# Fitting a minibinder's helix and strand to an Mrr domain protein

A phenylalanine on an accessible β-strand marks this site on the target, a restriction endonuclease type IV Mrr domain-containing protein from Oomycota. All structures here were modeled, and the effects on binding are estimates that no experiment has tested.

Target sequence: MLGTLRTNREKGLAFEQQVVRLMQTLNCELQATQQSRDGGIDHQGFWTLPDLEVDVVTQCKNESKPVGVHYVREFHGVLSFFPRTTMGLFASASGYSLYAQRFFLRMTHPAILCTVDTKSGRLTSFLLNDRAQTLLPKLTVGSLFVNQEHALALTYGDKILG

Starting binder, 93 residues: MSKSKKAFTLEEIVEQLVLFFAKVKKKNPNASAEAIVDPIEDGIYYVEVTLKDKKTGKSLVKEVIVDISKKEDFEKLKKFLKDARKEFLKLVK

Structure prediction before any mutation:
Amino acid sequence: MLGTLRTNREKGLAFEQQVVRLMQTLNCELQATQQSRDGGIDHQGFWTLPDLEVDVVTQCKNESKPVGVHYVREFHGVLSFFPRTTMGLFASASGYSLYAQRFFLRMTHPAILCTVDTKSGRLTSFLLNDRAQTLLPKLTVGSLFVNQEHALALTYGDKILG
Amino acid sequence: MSKSKKAFTLEEIVEQLVLFFAKVKKKNPNASAEAIVDPIEDGIYYVEVTLKDKKTGKSLVKEVIVDISKKEDFEKLKKFLKDARKEFLKLVK
């Protein structure tokens, strides 16, 4: 018996903390919250950038398979209780299904879908919908393949984040 | 005992590419950028940038080879990126 229930809770909490540490490197301060309208919010905070500050709410999923559309729909429902000036950030350990990505592109609330590699703590994807890009007009996400290894680079205006 | 003389580093190439992405986006908010950096030989790198404009659907691919042992190749890289940016902005104008 491996104590599976405790291990899953520990992995979930560790991933949530990993997301906090990662976002801190991008100048986004997040704090865990225990007040969620339906249990859909793991963190709240703000992203401080050179010329603006954006409120952020997050949800994290550390599962072995890609996040399905049901989770993204649920997140969209939770975001509807926040102003359109609040950025939703969804973080996955294993990416997103095609249907989840399609729904995300049609969301009417500013949102980001990111993927975090739990072994390295690094971003492997960082997708903004159109409304999120409007809130963060100077944010650039670039993709690099250095010696065939993928890396993401984020900048805000002329400043490299991370 | 031979020393590999480096005028610049792979990390400096990557930094120039990241700043290039930001400069392109500043001038064209609809732009996206990708880059490939592959070693060809010890100290010699193939660098490719791909720029796409989401609004027009137009794209540009440019490539350069740089030798990190040659100081002039760092300036070659910077000029390459500047020229690629200018060409892309003209293309999507």

In the starting model, the binder's first strand paired with the target through backbone hydrogen bonds to Ser143, Phe145 and Asn147. The binder's first helix lay against target residues including Thr140, Leu144, Ala153 and Ile160. Each round applied a set of swaps to the best design so far and was judged against it. Every swap was in the binder.

## The helix face and the paired strand

Round 1 changed leucine 19 to valine, alanine 22 to leucine and alanine 33 to valine. On the helix, Leu19 had grazed target Asp158 and Ile160, and Ala22 had brushed Thr140, Thr155 and Gly157. Ala33, on the strand, had bonded to the backbone of target Ser143. Predicted binding was sharply reduced, and the variant could not be placed reliably. Leucine may have crowded position 22, though no swap was tested alone.

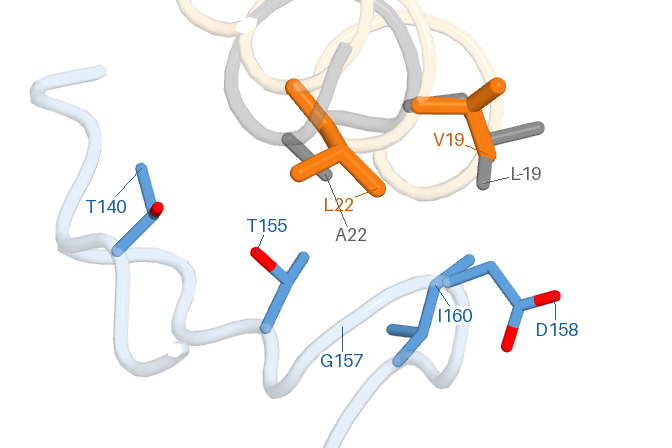
Alanine 22 to leucine and leucine 19 to valine near target Thr140, Thr155 and Ile160, with old side chains gray, new ones orange and target residues blue. Only one of the repeated predictions is pictured each time, with dashes for its possible hydrogen bonds; the discussion ignores those that don't recur across predictions.

Round 2 paired valine 18 to isoleucine with alanine 35 to tyrosine. Val18 had rested on target Ala153, Thr155 and Ile160, while Ala35 had shared backbone bonds with Ser143 and Phe145. The pair was predicted to weaken binding greatly. No dependable complex emerged, perhaps because the larger side chains lacked room.

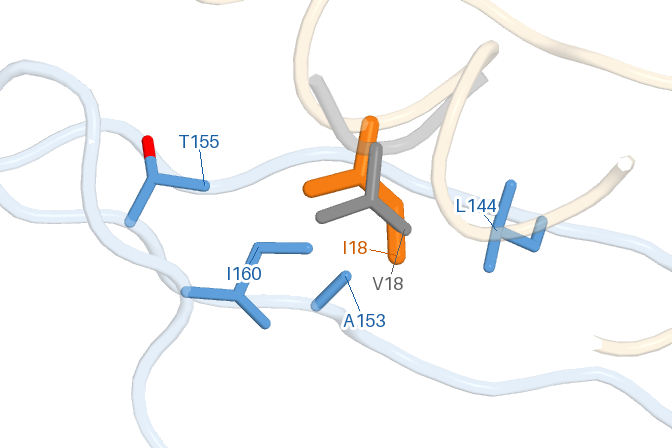
Valine 18 to isoleucine beside target Ala153, Thr155 and Ile160.

In round 3, leucine 17 to phenylalanine altered a helix contact with target Leu144, and alanine 35 to valine altered the paired strand. Predicted binding was again much reduced, with no clear binding arrangement. Added bulk around Leu144 could have held the proteins apart.

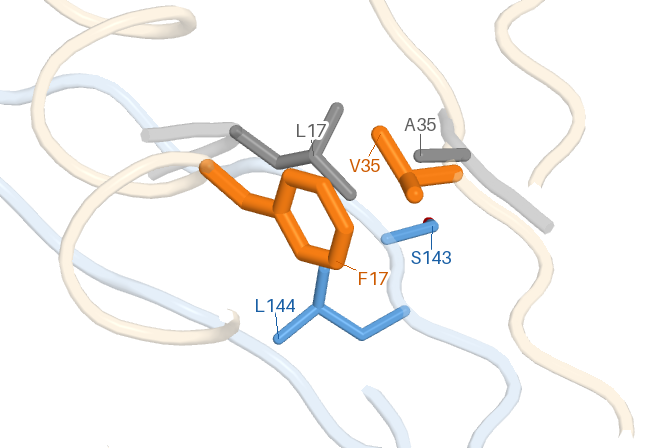
Alanine 35 to valine and leucine 17 to phenylalanine near target Ser143 and Leu144.

Round 4 tried valine 37 to glutamate and aspartate 38 to proline, farther along the strand. Val37 had made backbone bonds to target Phe145 and Asn147, and Asp38 had skimmed Asn147 and Gln148. These swaps were predicted to weaken binding severely, leaving the binder's position uncertain. Both new residues favor strands less than valine does, so the pairing may have frayed.

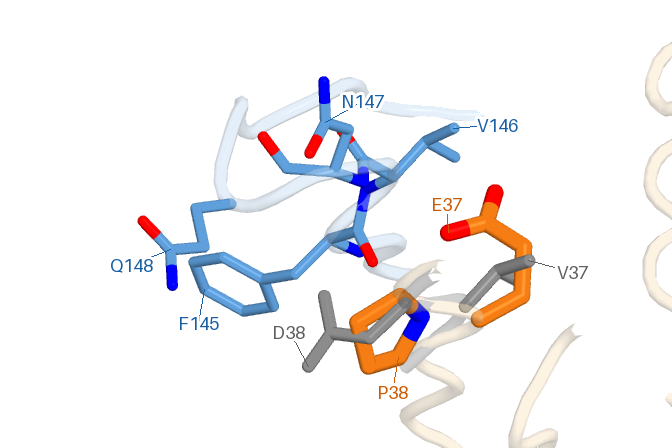
Valine 37 to glutamate and aspartate 38 to proline, overlaid on the earlier design's pose beside target Phe145, Asn147 and Gln148.

Leucine 19 to asparagine and glutamate 34 to phenylalanine made up round 5. Leu19 had lightly touched target Asp158 and Ile160, and the strand's Glu34 had leaned on Ser143. Predicted binding was heavily reduced. Without a trustworthy model of the complex, the cause stayed unclear.

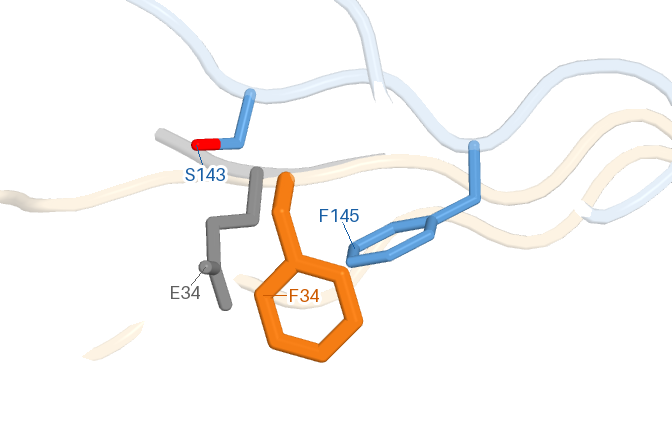
Glutamate 34 to phenylalanine beside target Ser143 and Phe145.

Round 6 combined lysine 5 to aspartate, in a loop with no lasting target contact, and glutamate 34 to proline, next to target Ser143. Predicted binding was reduced, and the binder found no convincing placement. Proline constrains the backbone and may have distorted the strand. The starting sequence remained the best design so far.

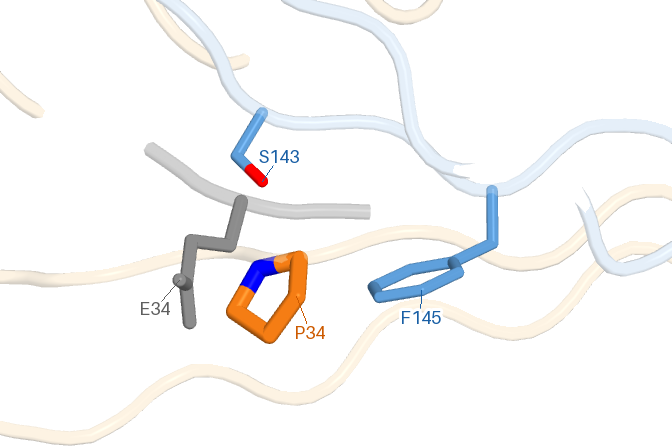
Glutamate 34 to proline beside target Ser143 and Phe145.

## The helix from its middle to position 25

Round 7 changed valine 18 to threonine and aspartate 38 to asparagine. Val18 had sat against target Ala153, Thr155 and Ile160, while Asp38 had just reached Asn147 and Gln148. Predicted binding was greatly improved, and both swaps were carried forward.

Thr18 kept the contacts with Ala153 and Ile160, and Asn38 stayed peripheral. Binder Phe21 now also reached target Ala153, and binder Val37 met target Val146. Threonine offers valine's shape with more polarity, and asparagine offers aspartate's shape without its charge. Either might have let the binder settle more snugly.

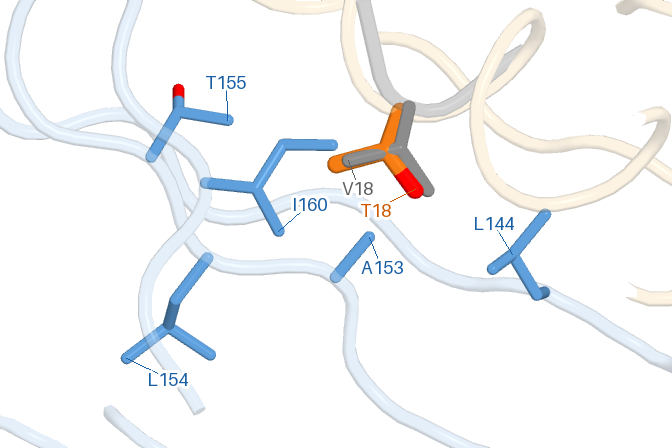
Valine 18 to threonine among target Leu144, Ala153, Thr155 and Ile160.

Round 8 brought lysine 5 to aspartate, lysine 25 to arginine and proline 39 to glutamate. Lys5 had no regular partner, Lys25 on the helix had touched target Thr140, and Pro39 on the strand had touched Asn147. Together they were predicted to strengthen binding, and all three were kept.

Arg25 still lay on Thr140 and added packing and a hydrogen bond with target Gln133. Glu39 made a backbone hydrogen bond to Asn147, Asp5 stayed free, and binder Val37 lost its contact with Val146. Arginine's reach and the backbone NH freed by removing proline were both plausible contributors.

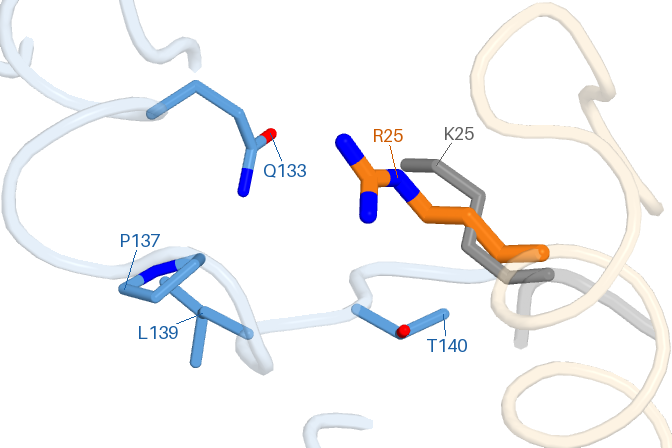
Lysine 25 to arginine near target Gln133, Pro137 and Thr140.

Round 9 tested phenylalanine 21 to glutamine with glutamate 34 to proline. The helix's Phe21 had covered target Gly142, Ser143, Leu144 and Ala153, and Glu34 had adjoined Ser143. Predicted binding was reduced by a wide margin. Gln21 bonded to the Ser143 backbone but lost Ala153, and Pro34 hardly met Ser143. Despite gains at target Val146 and Asn147, binder Arg25 and Ala33 lost their hydrogen bonds. Removing a flat ring from over the glycine and disturbing the strand may both have mattered.

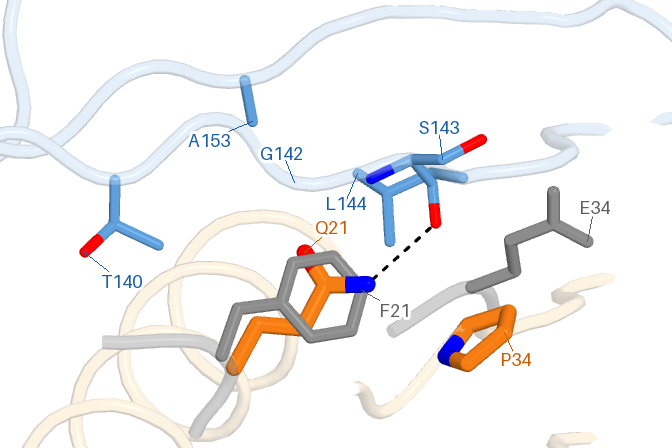
Phenylalanine 21 to glutamine and glutamate 34 to proline around target Gly142, Ser143, Leu144 and Ala153.

Round 10 altered the same contacts through phenylalanine 21 to serine and glutamate 34 to asparagine. This too was predicted to weaken binding markedly, and no reliable complex resulted. Serine was probably too small and polar to stand in for the ring.

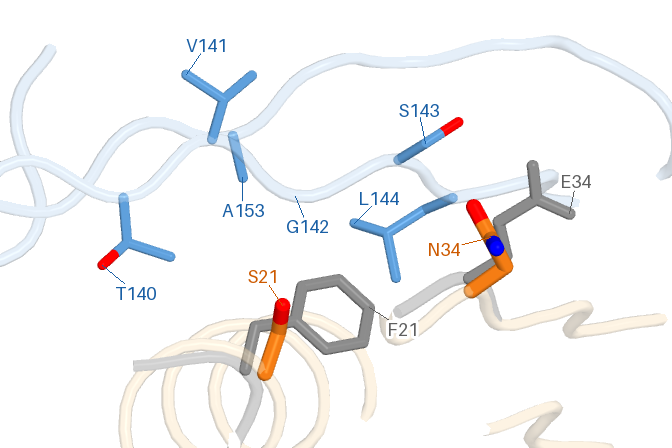
Phenylalanine 21 to serine and glutamate 34 to asparagine around target Gly142, Ser143 and Leu144.

In round 11 the swaps were leucine 19 to tyrosine and arginine 25 to histidine. Leu19 by then rested on target Ile160, and Arg25 spanned Gln133 and Thr140. Predicted binding was reduced. Tyr19 held on to Ile160, while His25 hydrogen-bonded to Thr140 but fell short of Gln133, suggesting that the nearer bond was a poor substitute.

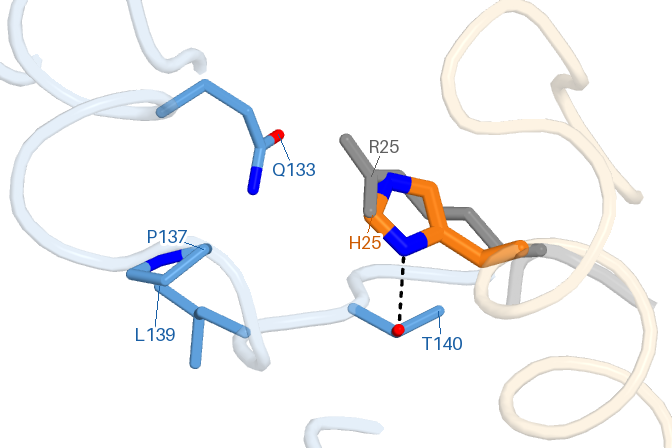
Arginine 25 to histidine near target Gln133 and Thr140.

Round 12 made two helix swaps, valine 14 to alanine and alanine 22 to histidine. Val14 had grazed target Leu144 and Val146, and Ala22 had nestled against Thr155. Predicted binding was steeply reduced, with the binder's placement unresolved. As in round 1, a large residue at position 22 may not have fitted.

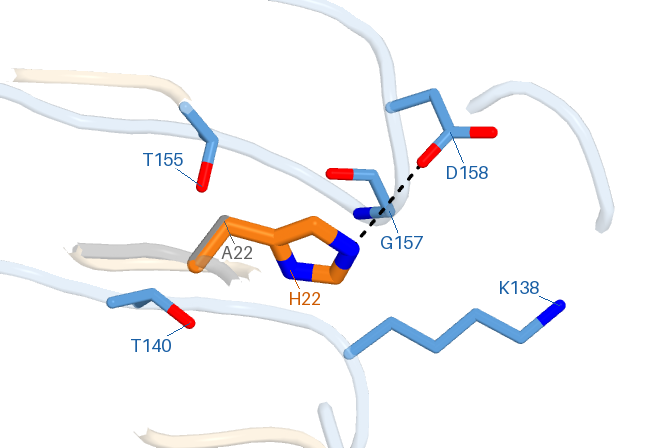
Alanine 22 to histidine among target Thr140, Thr155 and Gly157.

## The strand beside target Ser143 and the flanking helix contacts

Round 13 joined alanine 22 to threonine with alanine 35 to proline. Ala22 had contacted target Thr155, and Ala35 had paired with Ser143 and Phe145. The combination was predicted to weaken binding.

Thr22 hydrogen-bonded to Thr155, Pro35 touched target Leu144 and kept the Phe145 bond, and contacts formed at Val146 and Asn147. However, binder positions 33 and 35 lost their bonds to Ser143, Glu34 slipped off it, and Arg25 lost its bond to Gln133. Proline has no backbone NH to donate, which likely opened this end of the pairing.

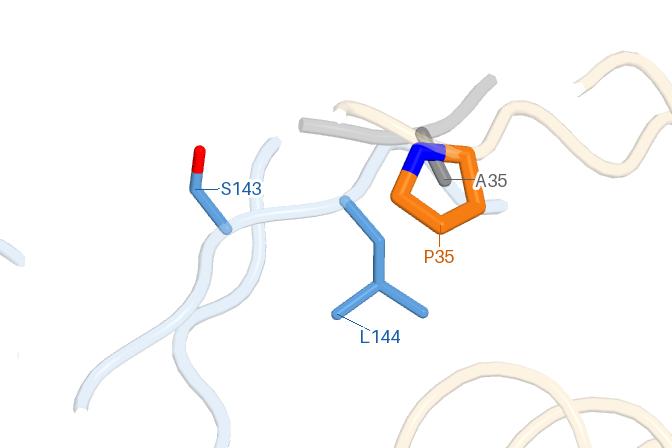
Alanine 35 to proline beside target Ser143 and Leu144.

Round 14 changed methionine 1 to leucine, glutamate 15 to methionine and arginine 25 to lysine. Met1 had no persistent contact, Glu15 on the helix had lain on target Ile160, and Arg25 had engaged Gln133 and Thr140. Predicted binding was reduced. Leu1 stayed free and Met15 kept Ile160, but Lys25 touched only Thr140, making the loss of Gln133 the likeliest explanation.

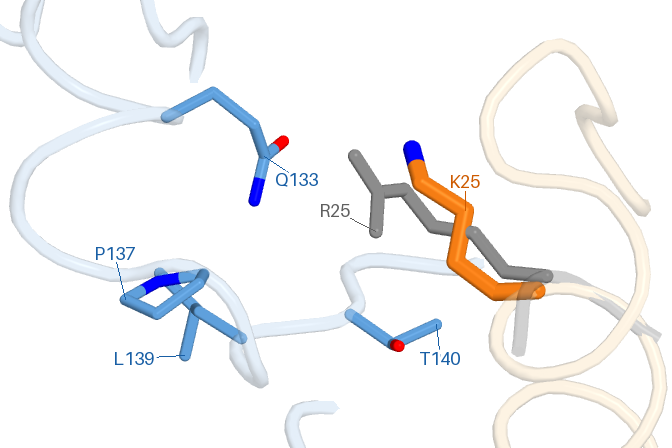
Arginine 25 to lysine near target Gln133 and Thr140.

Round 15 tried alanine 33 to serine and valine 64 to glycine. Ala33 had paired with target Ser143, whereas Val64, on the third strand, lay outside the interface. Predicted binding was improved, making this the best design so far. Ser33 kept the same backbone bond and Gly64 gained no target partner, so these contacts did not explain the gain.

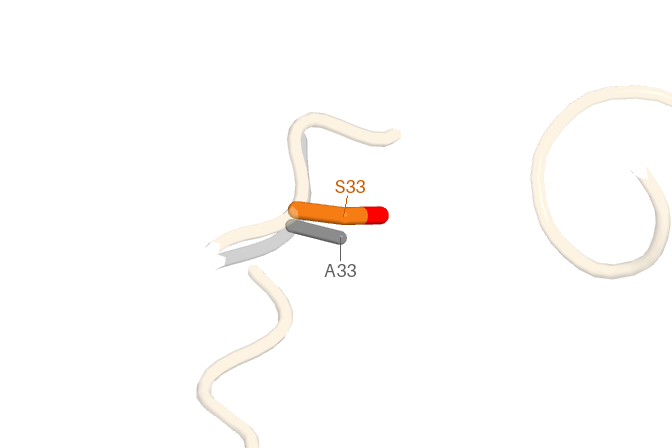
Alanine 33 to serine, with no target residue close enough to draw.

Valine 14 to isoleucine and asparagine 38 to glutamine followed in round 16. Val14 had brushed target Leu144 and Val146, and Asn38 had skimmed Phe145, Asn147 and Gln148. Predicted binding was essentially unchanged, and neither swap was kept. Ile14 sat more firmly on Val146 while Gln38 remained marginal, suggesting some spare room at these edges.

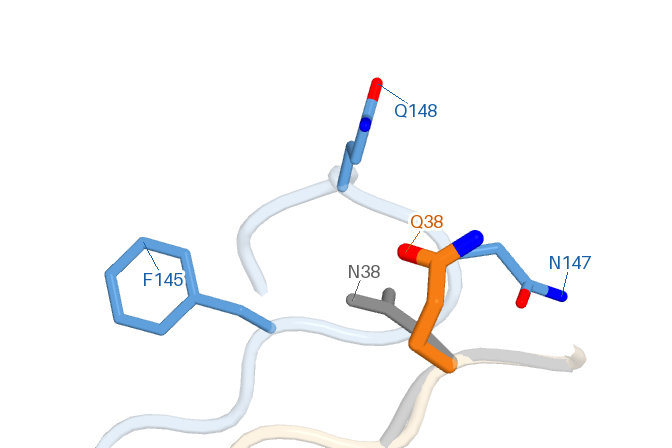
Asparagine 38 to glutamine near target Phe145, Asn147 and Gln148.

Round 17 combined leucine 10 to isoleucine, arginine 25 to valine and glutamate 34 to proline. The helix's Leu10 had touched target Val146, and Glu34 had touched Ser143 and Phe145. Arg25 had lain along target Gln133 and Thr140, its hydrogen bond now going to the Pro137 backbone. The swaps were predicted to weaken binding drastically. Ile10 retained Val146, but Val25 reached only Thr140, Pro34 scarcely touched Ser143, and binder Ser33 lost its backbone bond. Shorter reach and a loosened strand probably shared the blame.

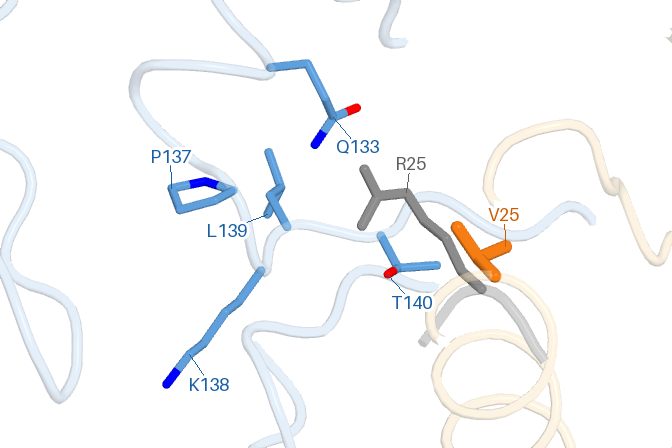
Arginine 25 to valine near target Gln133, Pro137 and Thr140.

## The whole interface

The best design overall came from round 15, with predicted binding greatly improved over the start. It carried Asp5, Thr18, Arg25, Ser33, Asn38, Glu39 and Gly64.

Final binder: MSKSDKAFTLEEIVEQLTLFFAKVRKKNPNASSEAIVNEIEDGIYYVEVTLKDKKTGKSLVKEGIVDISKKEDFEKLKKFLKDARKEFLKLVK

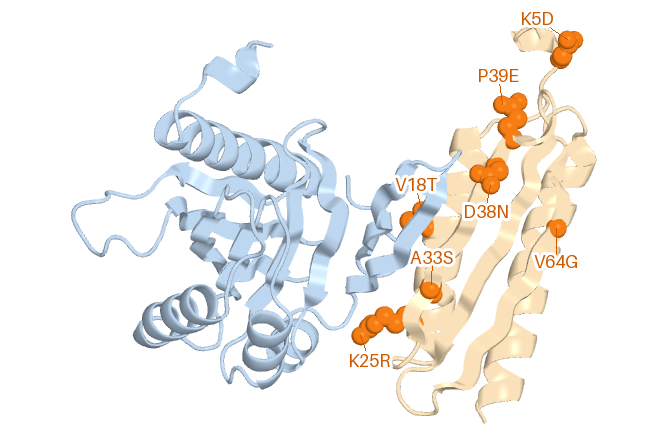
The final complex, with the target pale blue, the binder pale orange and side chains that differ from the start as orange spheres.

The predictions favored a binder strand whose positions 33, 35, 37 and 39 made backbone bonds along target Ser143, Phe145 and Asn147. They preferred small residues at 33 and 35, glutamate at 34, valine at 37 and a neutral amide at 38. On the helix, they favored leucines at 10 and 17 against target Val146 and Leu144, compact threonine at 18, and an aromatic ring at 21 over Gly142, Leu144 and Ala153. Alanine suited position 22, and arginine at 25 had the length to reach target Gln133 and Pro137.

The changes to avoid were proline at 34, 35 or 38, bulk at 22 or 35, a polar residue at 21 and a shorter side chain at 25. Each accompanied reduced predicted binding, although always alongside other swaps.